User: What surface of the target, an HPt domain-containing protein from the TACK group, does this nanobody cover?

Target sequence: MSLVSKKETEEFLETLFRNRLTEAERILQQLTEKYPEDSRYLHALRGIYLSYVGEDKDSLLHTIYTNEIHRKNIRKIAEHFKTLEGLLGLNDRFFQAWQTVLSLVDKLPEPQKIKPQQTSYT

Starting nanobody: QVQLVESGGGLVQAGGSLRLSCAASGNIDSIYIVGWYRQTPGSQRELVATILRDANTDAGNTNYVDSVKGRFTISGDNAKNTVYLQMSSLKPEDTAVYYCNLGLLDLEHARFERYWGQGTQVTVSS

This is the structural model for those sequences.
């Protein structure tokens, strides 16, 4: 079974965060056509696209990039996705997608649509 | 279903201290974020401090806006389901209504369920 890669995920997110919305949506469509059996992974990425475009302040994406939470806590959140994957559905690609997205936070550009709060880490 | 009860506001002279409390009722068995926000009339509600917590640990990483760093401390007590904001060296510009916000992370939807308190007034006289 062919699966969406971390590099393809990073390319999508980088395009989205640079506010190239039409191109980001085309990448999602191309991935959907390329990986027809990885629908749960693509469901997570499409959810990210929609929450970014819609400026969903309650989304996990928005909370991370407004710096409402300390970036050190991202690893703890990723561990909870991994734990839930093991409890609810082995190989559930939705939870694996979020583990991948959270692993990329330090590499991605700052998203143009999301304005960070000015905070001090402790 | 979570309900928040805020307390600890009041009138205090500049240089003084207050401790705000945000007590949560209901079950909290996941990752959650607690934030203190403040608002003056005619302005947007602004972030003051946050702490991300796990139901299984009392330790959590904190964030503060620059204007309160070194003067305010956010902390939690899981046994009491309570988060505190210790405010020291208070200034007249700290005068505001302070609100507590609790966000429960829903991993299946990658979203926070948000709950707000009704606010508590802090007034710092010169």
């Amino acid at each position: 079974m062919s699966l969406v890669s971390k590099k393809e995920t990073e390319e999508f997110l980088e395009t989205l965060f640079r506010n190239r919305l039409t191109e980001a949506e085309r990448i999602l469509q191309q991935l959907t056509e390329k990986y027809p059996e990885d629908s749960r992974y693509l469901h997570a990425l499409r959810g990210i696209y929609l929450s970014y475009v819609g400026e969903d302040k309650d989304s996990l994406l928005h909370t991370i990039y407004t710096n409402e939470i300390h970036r050190k806590n991202i690893r703890k959140i990723a561990e909870h996705f991994k734990t839930l994957e093991g409890l609810l559905g082995l190989n559930d690609r939705f939870f694996q997608a979020w583990q991948t997205v959270l692993s990329l936070v330090d590499k991605l550009p700052e998203p143009q649509k999301i304005k960070p709060q000015q905070t001090s880490y402790t | 279903q979570v309900q928040l009860v805020e307390s600890g506001g009041g009138l205090v002279q500049a240089g003084g201290s207050l401790r705000l409390s945000c007590a949560a009722s209901g079950n909290i068995d996941s990752i959650y974020i607690v934030g203190w926000y403040r608002q003056t009339p005619g302005s947007q509600r602004e972030l003051v401090a946050t702490i991300l917590r796990d139901a299984n640990t009392d330790a959590g990483n904190t964030n503060y806006v620059d204007s309160v760093k070194g003067r305010f401390t956010i902390s939690g007590d899981n046994a009491k389901n309570t988060v505190y904001l210790q405010m020291s060296s208070l200034k007249p510009e700290d005068t505001a209504v302070y609100y507590c916000n609790l966000g429960l992370l829903d991993l299946e939807h990658a979203r926070f369920e948000r709950y707000w308190g009704q606010g508590t007034q802090v007034t710092v006289s010169s």

Reply: It covers a largely hydrophobic helical face around target Ile77, His80, Phe81 and Leu84, the neighbouring acidic residues Asp56, Asp58 and Glu68, and part of the C-terminal tail. Numbering runs sequentially along each chain, not by an antibody scheme. All structures and binding effects here are computed, not measured.

User: What does the first round's edit do, asparagine in place of Arg111 in the nanobody's CDR3?

Reply: It ranks worse than the starting design. Arginine forms salt bridges with target Asp56 and Asp58, whereas the short, neutral asparagine only grazes that loop.

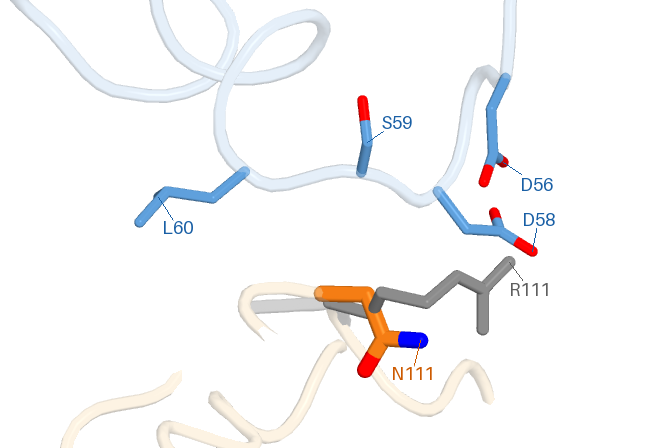
Asparagine in place of Arg111 near Asp56 and Asp58, with the old side chain gray, the new one orange and target residues blue. Throughout, dashed lines are the polar contacts of just the one model drawn; only those that persist from model to model count as bonds in the text.

User: And glutamine in place of Ile31, in CDR1?

Reply: That is a large predicted loss. Glutamine keeps isoleucine's contact with target His80 and adds a hydrogen bond, but the nanobody shifts position. A polar group may suit this spot poorly.

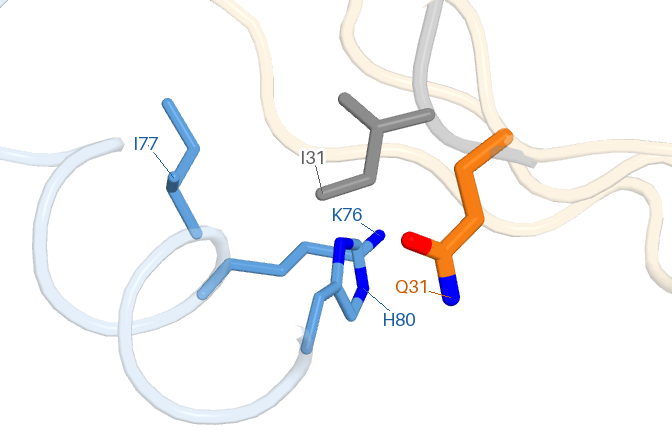
Glutamine in place of Ile31, with target Lys76, Ile77 and His80.

User: What about leucine in place of Ile31?

Reply: Predicted affinity rises, making this the working design. Leucine reaches target Lys76 and Ile77 as well as His80. Branching farther from the backbone probably spreads it better over the helix.

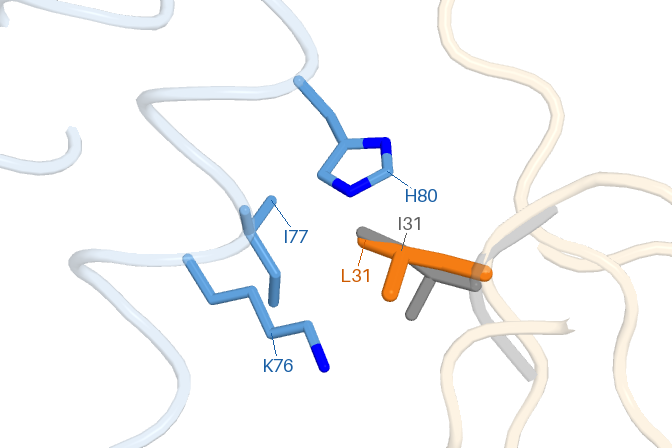
Leucine in place of Ile31, with target Lys76, Ile77 and His80.

User: Does leucine in place of Ile33, also in CDR1, change anything?

Reply: The ranking is essentially unchanged, so the edit is not kept. Leucine still meets target Ile69 but leaves Glu68, which the nanobody's Leu47 now touches.

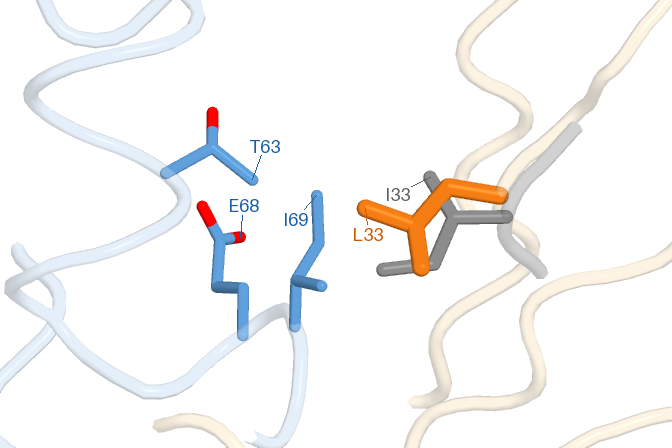
Leucine in place of Ile33, with target Glu68 and Ile69.

User: How does phenylalanine in place of Leu31 fare?

Reply: It is predicted to bind worse. The ring lies against the same target residues, Lys76, Ile77 and His80, so the contacts do not explain the loss.

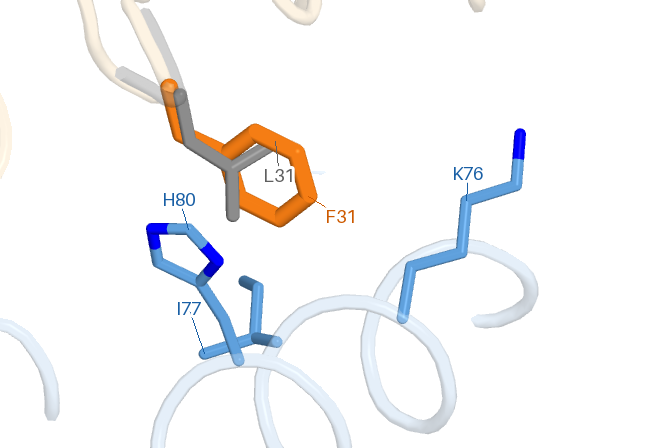
Phenylalanine in place of Leu31, with target Lys76, Ile77 and His80.

User: What if glycine in place of Ser30, leucine in place of Ile33 and glutamate in place of Asp54 come together?

Reply: The combination ranks better and becomes the working design. In CDR2, the longer glutamate trades aspartate's contact with target Lys76 for a hydrogen bond to His80. Leu33 leaves target Glu68 and Ile69 and just brushes Thr63, while position 30 has no stable contact before or after. No single edit can be credited, though Leu33 alone is neutral.

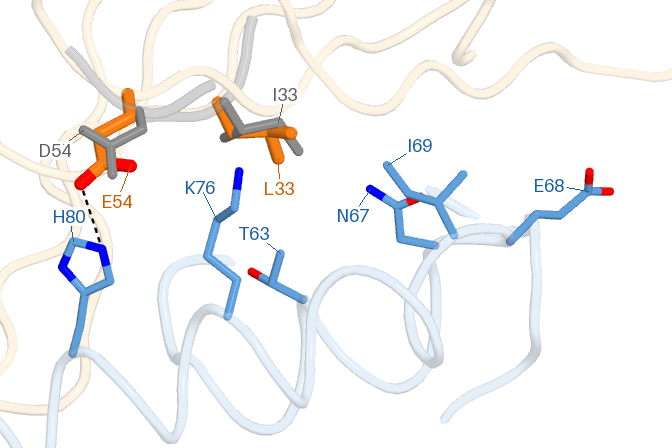
Leucine in place of Ile33 and glutamate in place of Asp54, with target Thr63, Glu68, Ile69, Lys76 and His80.

User: What about serine in place of Asp29, in CDR1?

Reply: Predicted binding holds level, and the working design stays. Neither side chain makes lasting contact with the target.

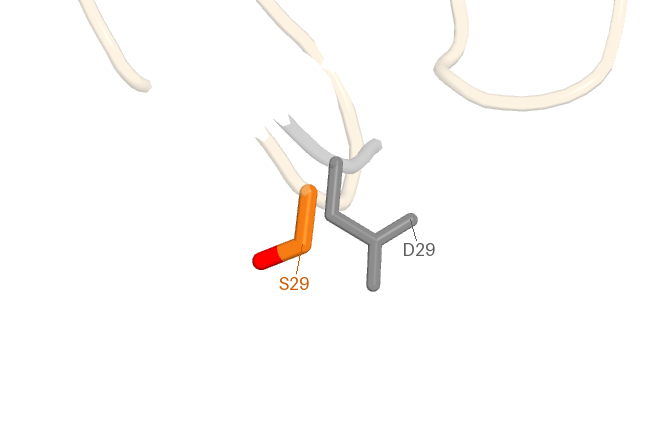
Serine in place of Asp29, with no target residue close enough to draw.

User: And tyrosine in place of Leu31, lysine in place of Arg111 and glutamate in place of Arg114?

Reply: This ranks far worse, and the nanobody cannot be placed reliably. Arg114 in CDR3 normally pairs with target Asp58 and hydrogen-bonds to Thr63, so glutamate could be repelled there. The other edits also disturb contacts, leaving the cause uncertain.

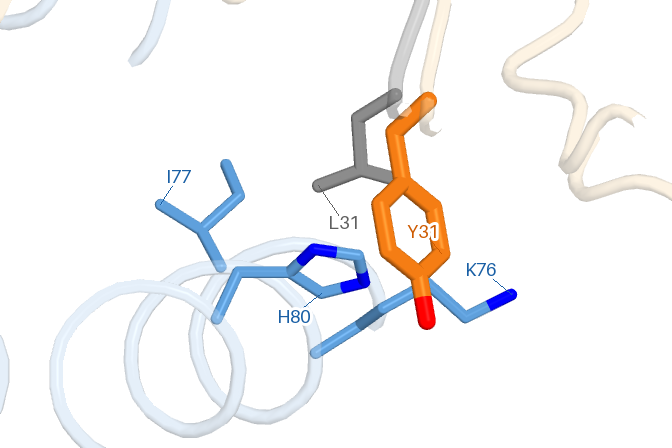
Tyrosine in place of Leu31, laid onto the earlier design's pose, with target Lys76, Ile77 and His80.

User: What does aspartate in place of Leu31 do?

Reply: Predicted affinity falls sharply. Aspartate hydrogen-bonds to target His80 but gives up Lys76 and Ile77, and the nanobody's Glu54 loses its own bond to His80. As with glutamine, a polar contact seems a poor substitute for hydrophobic packing.

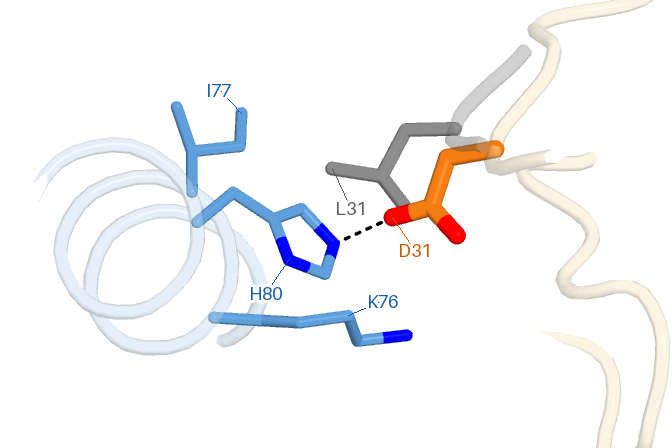
Aspartate in place of Leu31, with target Lys76, Ile77 and His80.

User: How about tyrosine in place of Arg111?

Reply: It is predicted to diminish binding. Tyrosine rests against target Asp58 and hydrogen-bonds to it, but the salt bridges to Asp56 and Asp58 vanish. Together with the asparagine result, this suggests that positive charge matters.

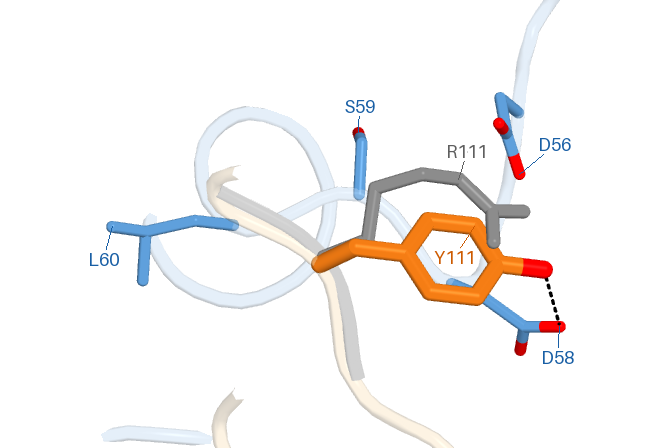
Tyrosine in place of Arg111, with target Asp56 and Asp58.

User: What follows from phenylalanine in place of Leu52, tyrosine in place of Leu107 and serine in place of Arg114?

Reply: A large predicted loss, with no dependable binding arrangement. In the working design, CDR2's Leu52 meets target Asn73, and CDR3's Leu107 meets His80, Phe81 and Leu84. The rings may crowd those sites, and serine cannot form Arg114's salt bridge, but these effects are not separable.

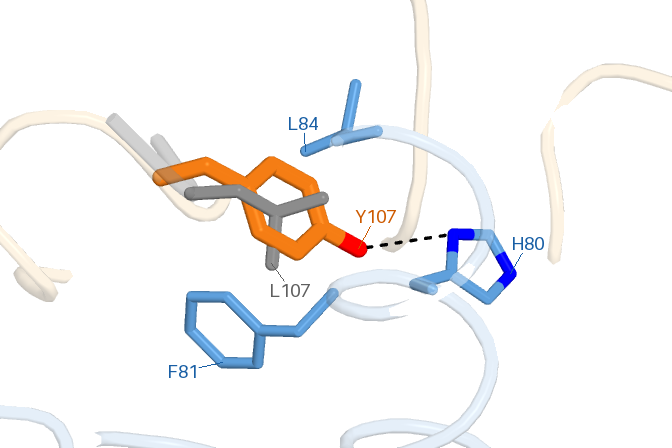
Tyrosine in place of Leu107, with target His80, Phe81 and Leu84.

User: And tyrosine in place of Leu52, tryptophan in place of His109 and leucine in place of Arg114?

Reply: This also ranks far worse, and the complex is too uncertain to read contacts from. CDR3's His109 only skims target Phe94 beforehand. Losing Arg114 is common to all the variants with uncertain placement, which implicates it without isolating it.

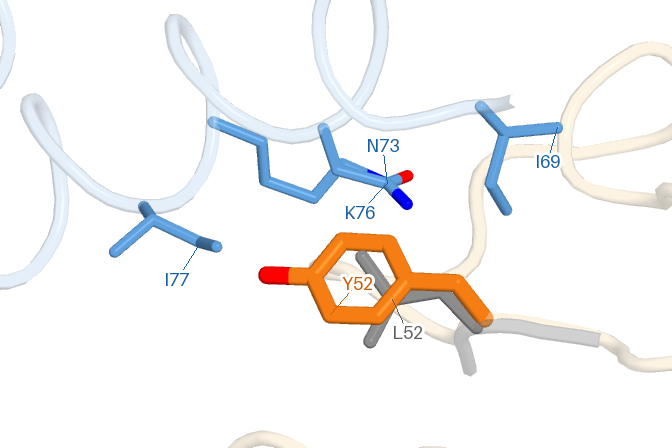
Tyrosine in place of Leu52, laid onto the earlier design's pose, with target Ile69, Asn73, Lys76 and Ile77.

User: What about proline in place of Leu107?

Reply: It is predicted to boost binding and joins the working design. Proline keeps target Phe81 and Leu84 but lets go of His80, and the nanobody's Glu54 loses its hydrogen bond to His80 too. These contacts do not account for the gain; proline may stiffen CDR3 in a suitable shape.

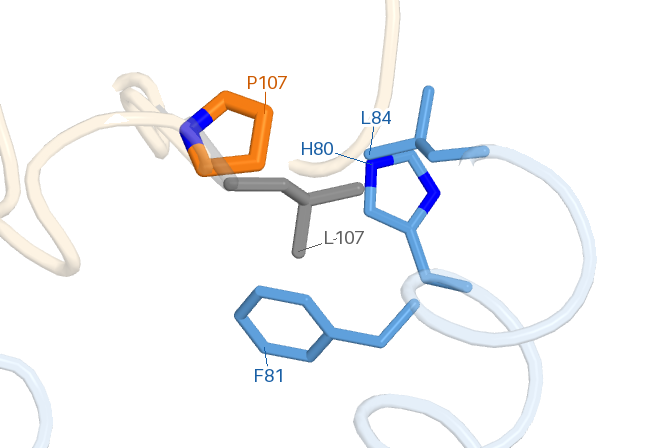
Proline in place of Leu107, with target His80, Phe81 and Leu84.

User: How does tyrosine in place of Leu52 fare alone?

Reply: It is predicted to bind far worse. Tyrosine keeps target Asn73 and Ile77 and exchanges Lys76 for Ile69, while framework residues Gln44 and Arg45 lose target Ser120 and Tyr121. The bulkier ring may unsettle the wider interface.

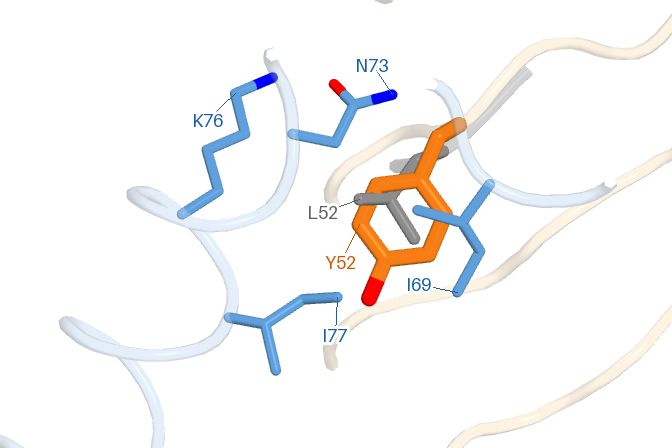
Tyrosine in place of Leu52, with target Ile69, Asn73, Lys76 and Ile77.

User: And tyrosine in place of Ala110, in CDR3?

Reply: Predicted affinity drops steeply. Tyrosine retains alanine's backbone hydrogen bond with target Leu60 and its contact with Trp98, and adds target Gly47 and Phe94. However, the nanobody's Leu47 loses target Asn67 and Thr119, so fitting the ring in may come at a cost elsewhere.

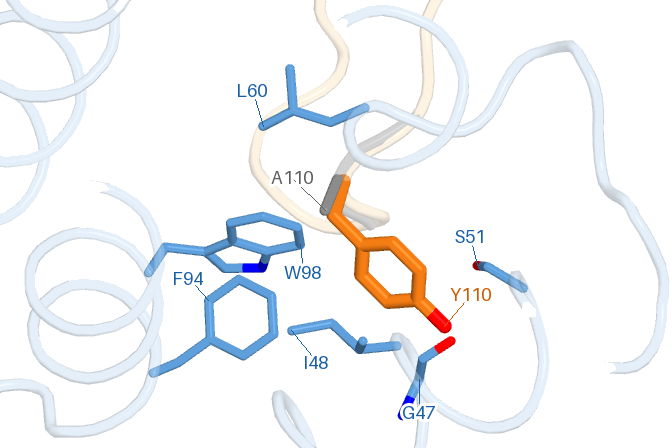
Tyrosine in place of Ala110, with target Gly47, Leu60, Phe94 and Trp98.

User: What about serine in place of Asp29, alanine in place of Arg53 and valine in place of Ala55?

Reply: They rank about the same and are not carried forward. These CDR1 and CDR2 positions stay largely clear of the target, with Ala53 only grazing target Lys76. The nanobody's Glu54 regains its bond to target His80, without evident benefit.

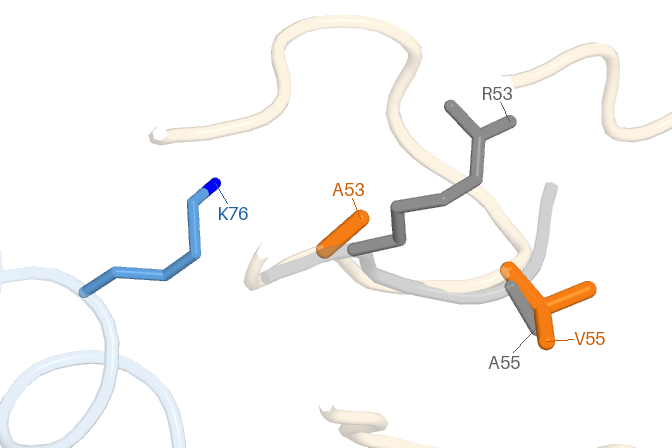
Alanine in place of Arg53 and valine in place of Ala55, with target Lys76.

User: What does glutamate in place of Gly30 do?

Reply: It brings a large predicted loss. Both residues merely brush target His80, so local contacts offer no explanation. Framework contacts with target Ser120 and Tyr121 disappear, perhaps because CDR1 changes shape or its added charge sits poorly.

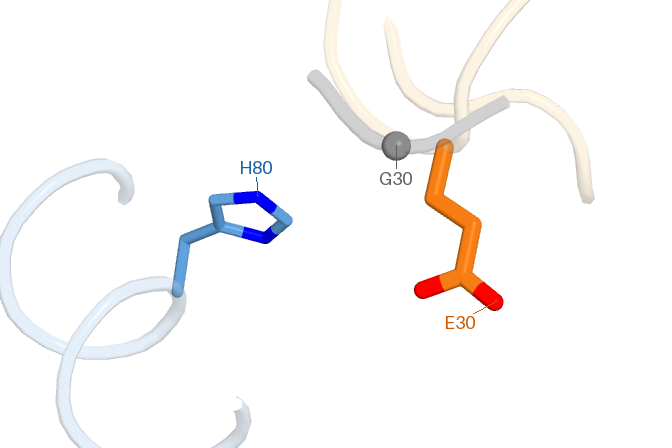
Glutamate in place of Gly30, with target His80.

User: Which design comes out best overall?

Reply: The working design with Gly30, Leu31, Leu33, Glu54 and Pro107. It ranks far better than the start, and its interface is confidently predicted.

Final nanobody: QVQLVESGGGLVQAGGSLRLSCAASGNIDGLYLVGWYRQTPGSQRELVATILREANTDAGNTNYVDSVKGRFTISGDNAKNTVYLQMSSLKPEDTAVYYCNLGLLDPEHARFERYWGQGTQVTVSS

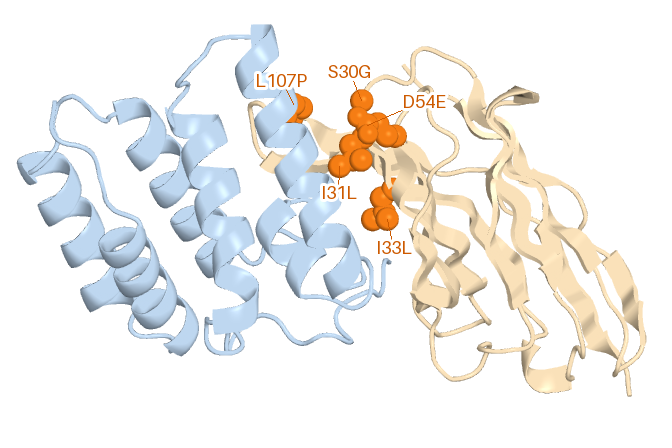
The final complex, with the target pale blue, the nanobody pale orange and side chains that differ from the start as orange spheres.

User: So what does this target want from a binder?

Reply: The predictions favor modestly sized nonpolar side chains on its helices: Leu31 against target Ile77 and His80, Leu52 against Asn73, Lys76 and Ile77, Pro107 against Phe81 and Leu84, and Ala110 against Trp98.

They favor positive charge at its acidic patch, with Arg111 facing target Asp56 and Asp58, and Arg114 facing Asp58 and Glu68, though Arg114 is never changed alone. The backbones of Ala110 and Phe112 also hydrogen-bond to target Leu60 and Asp58, while nanobody Tyr37, Thr50, Asn61 and Asn63 bond to the stretch from target Asn67 to Asn73, and the framework holds the tail at Tyr121.

Binder positions 29, 53 and 55 appear tolerant. The predictions argue against aromatic rings at 31, 52 and 110, polar side chains at 31, glutamate at 30 and neutral residues at 111, even when these add a hydrogen bond.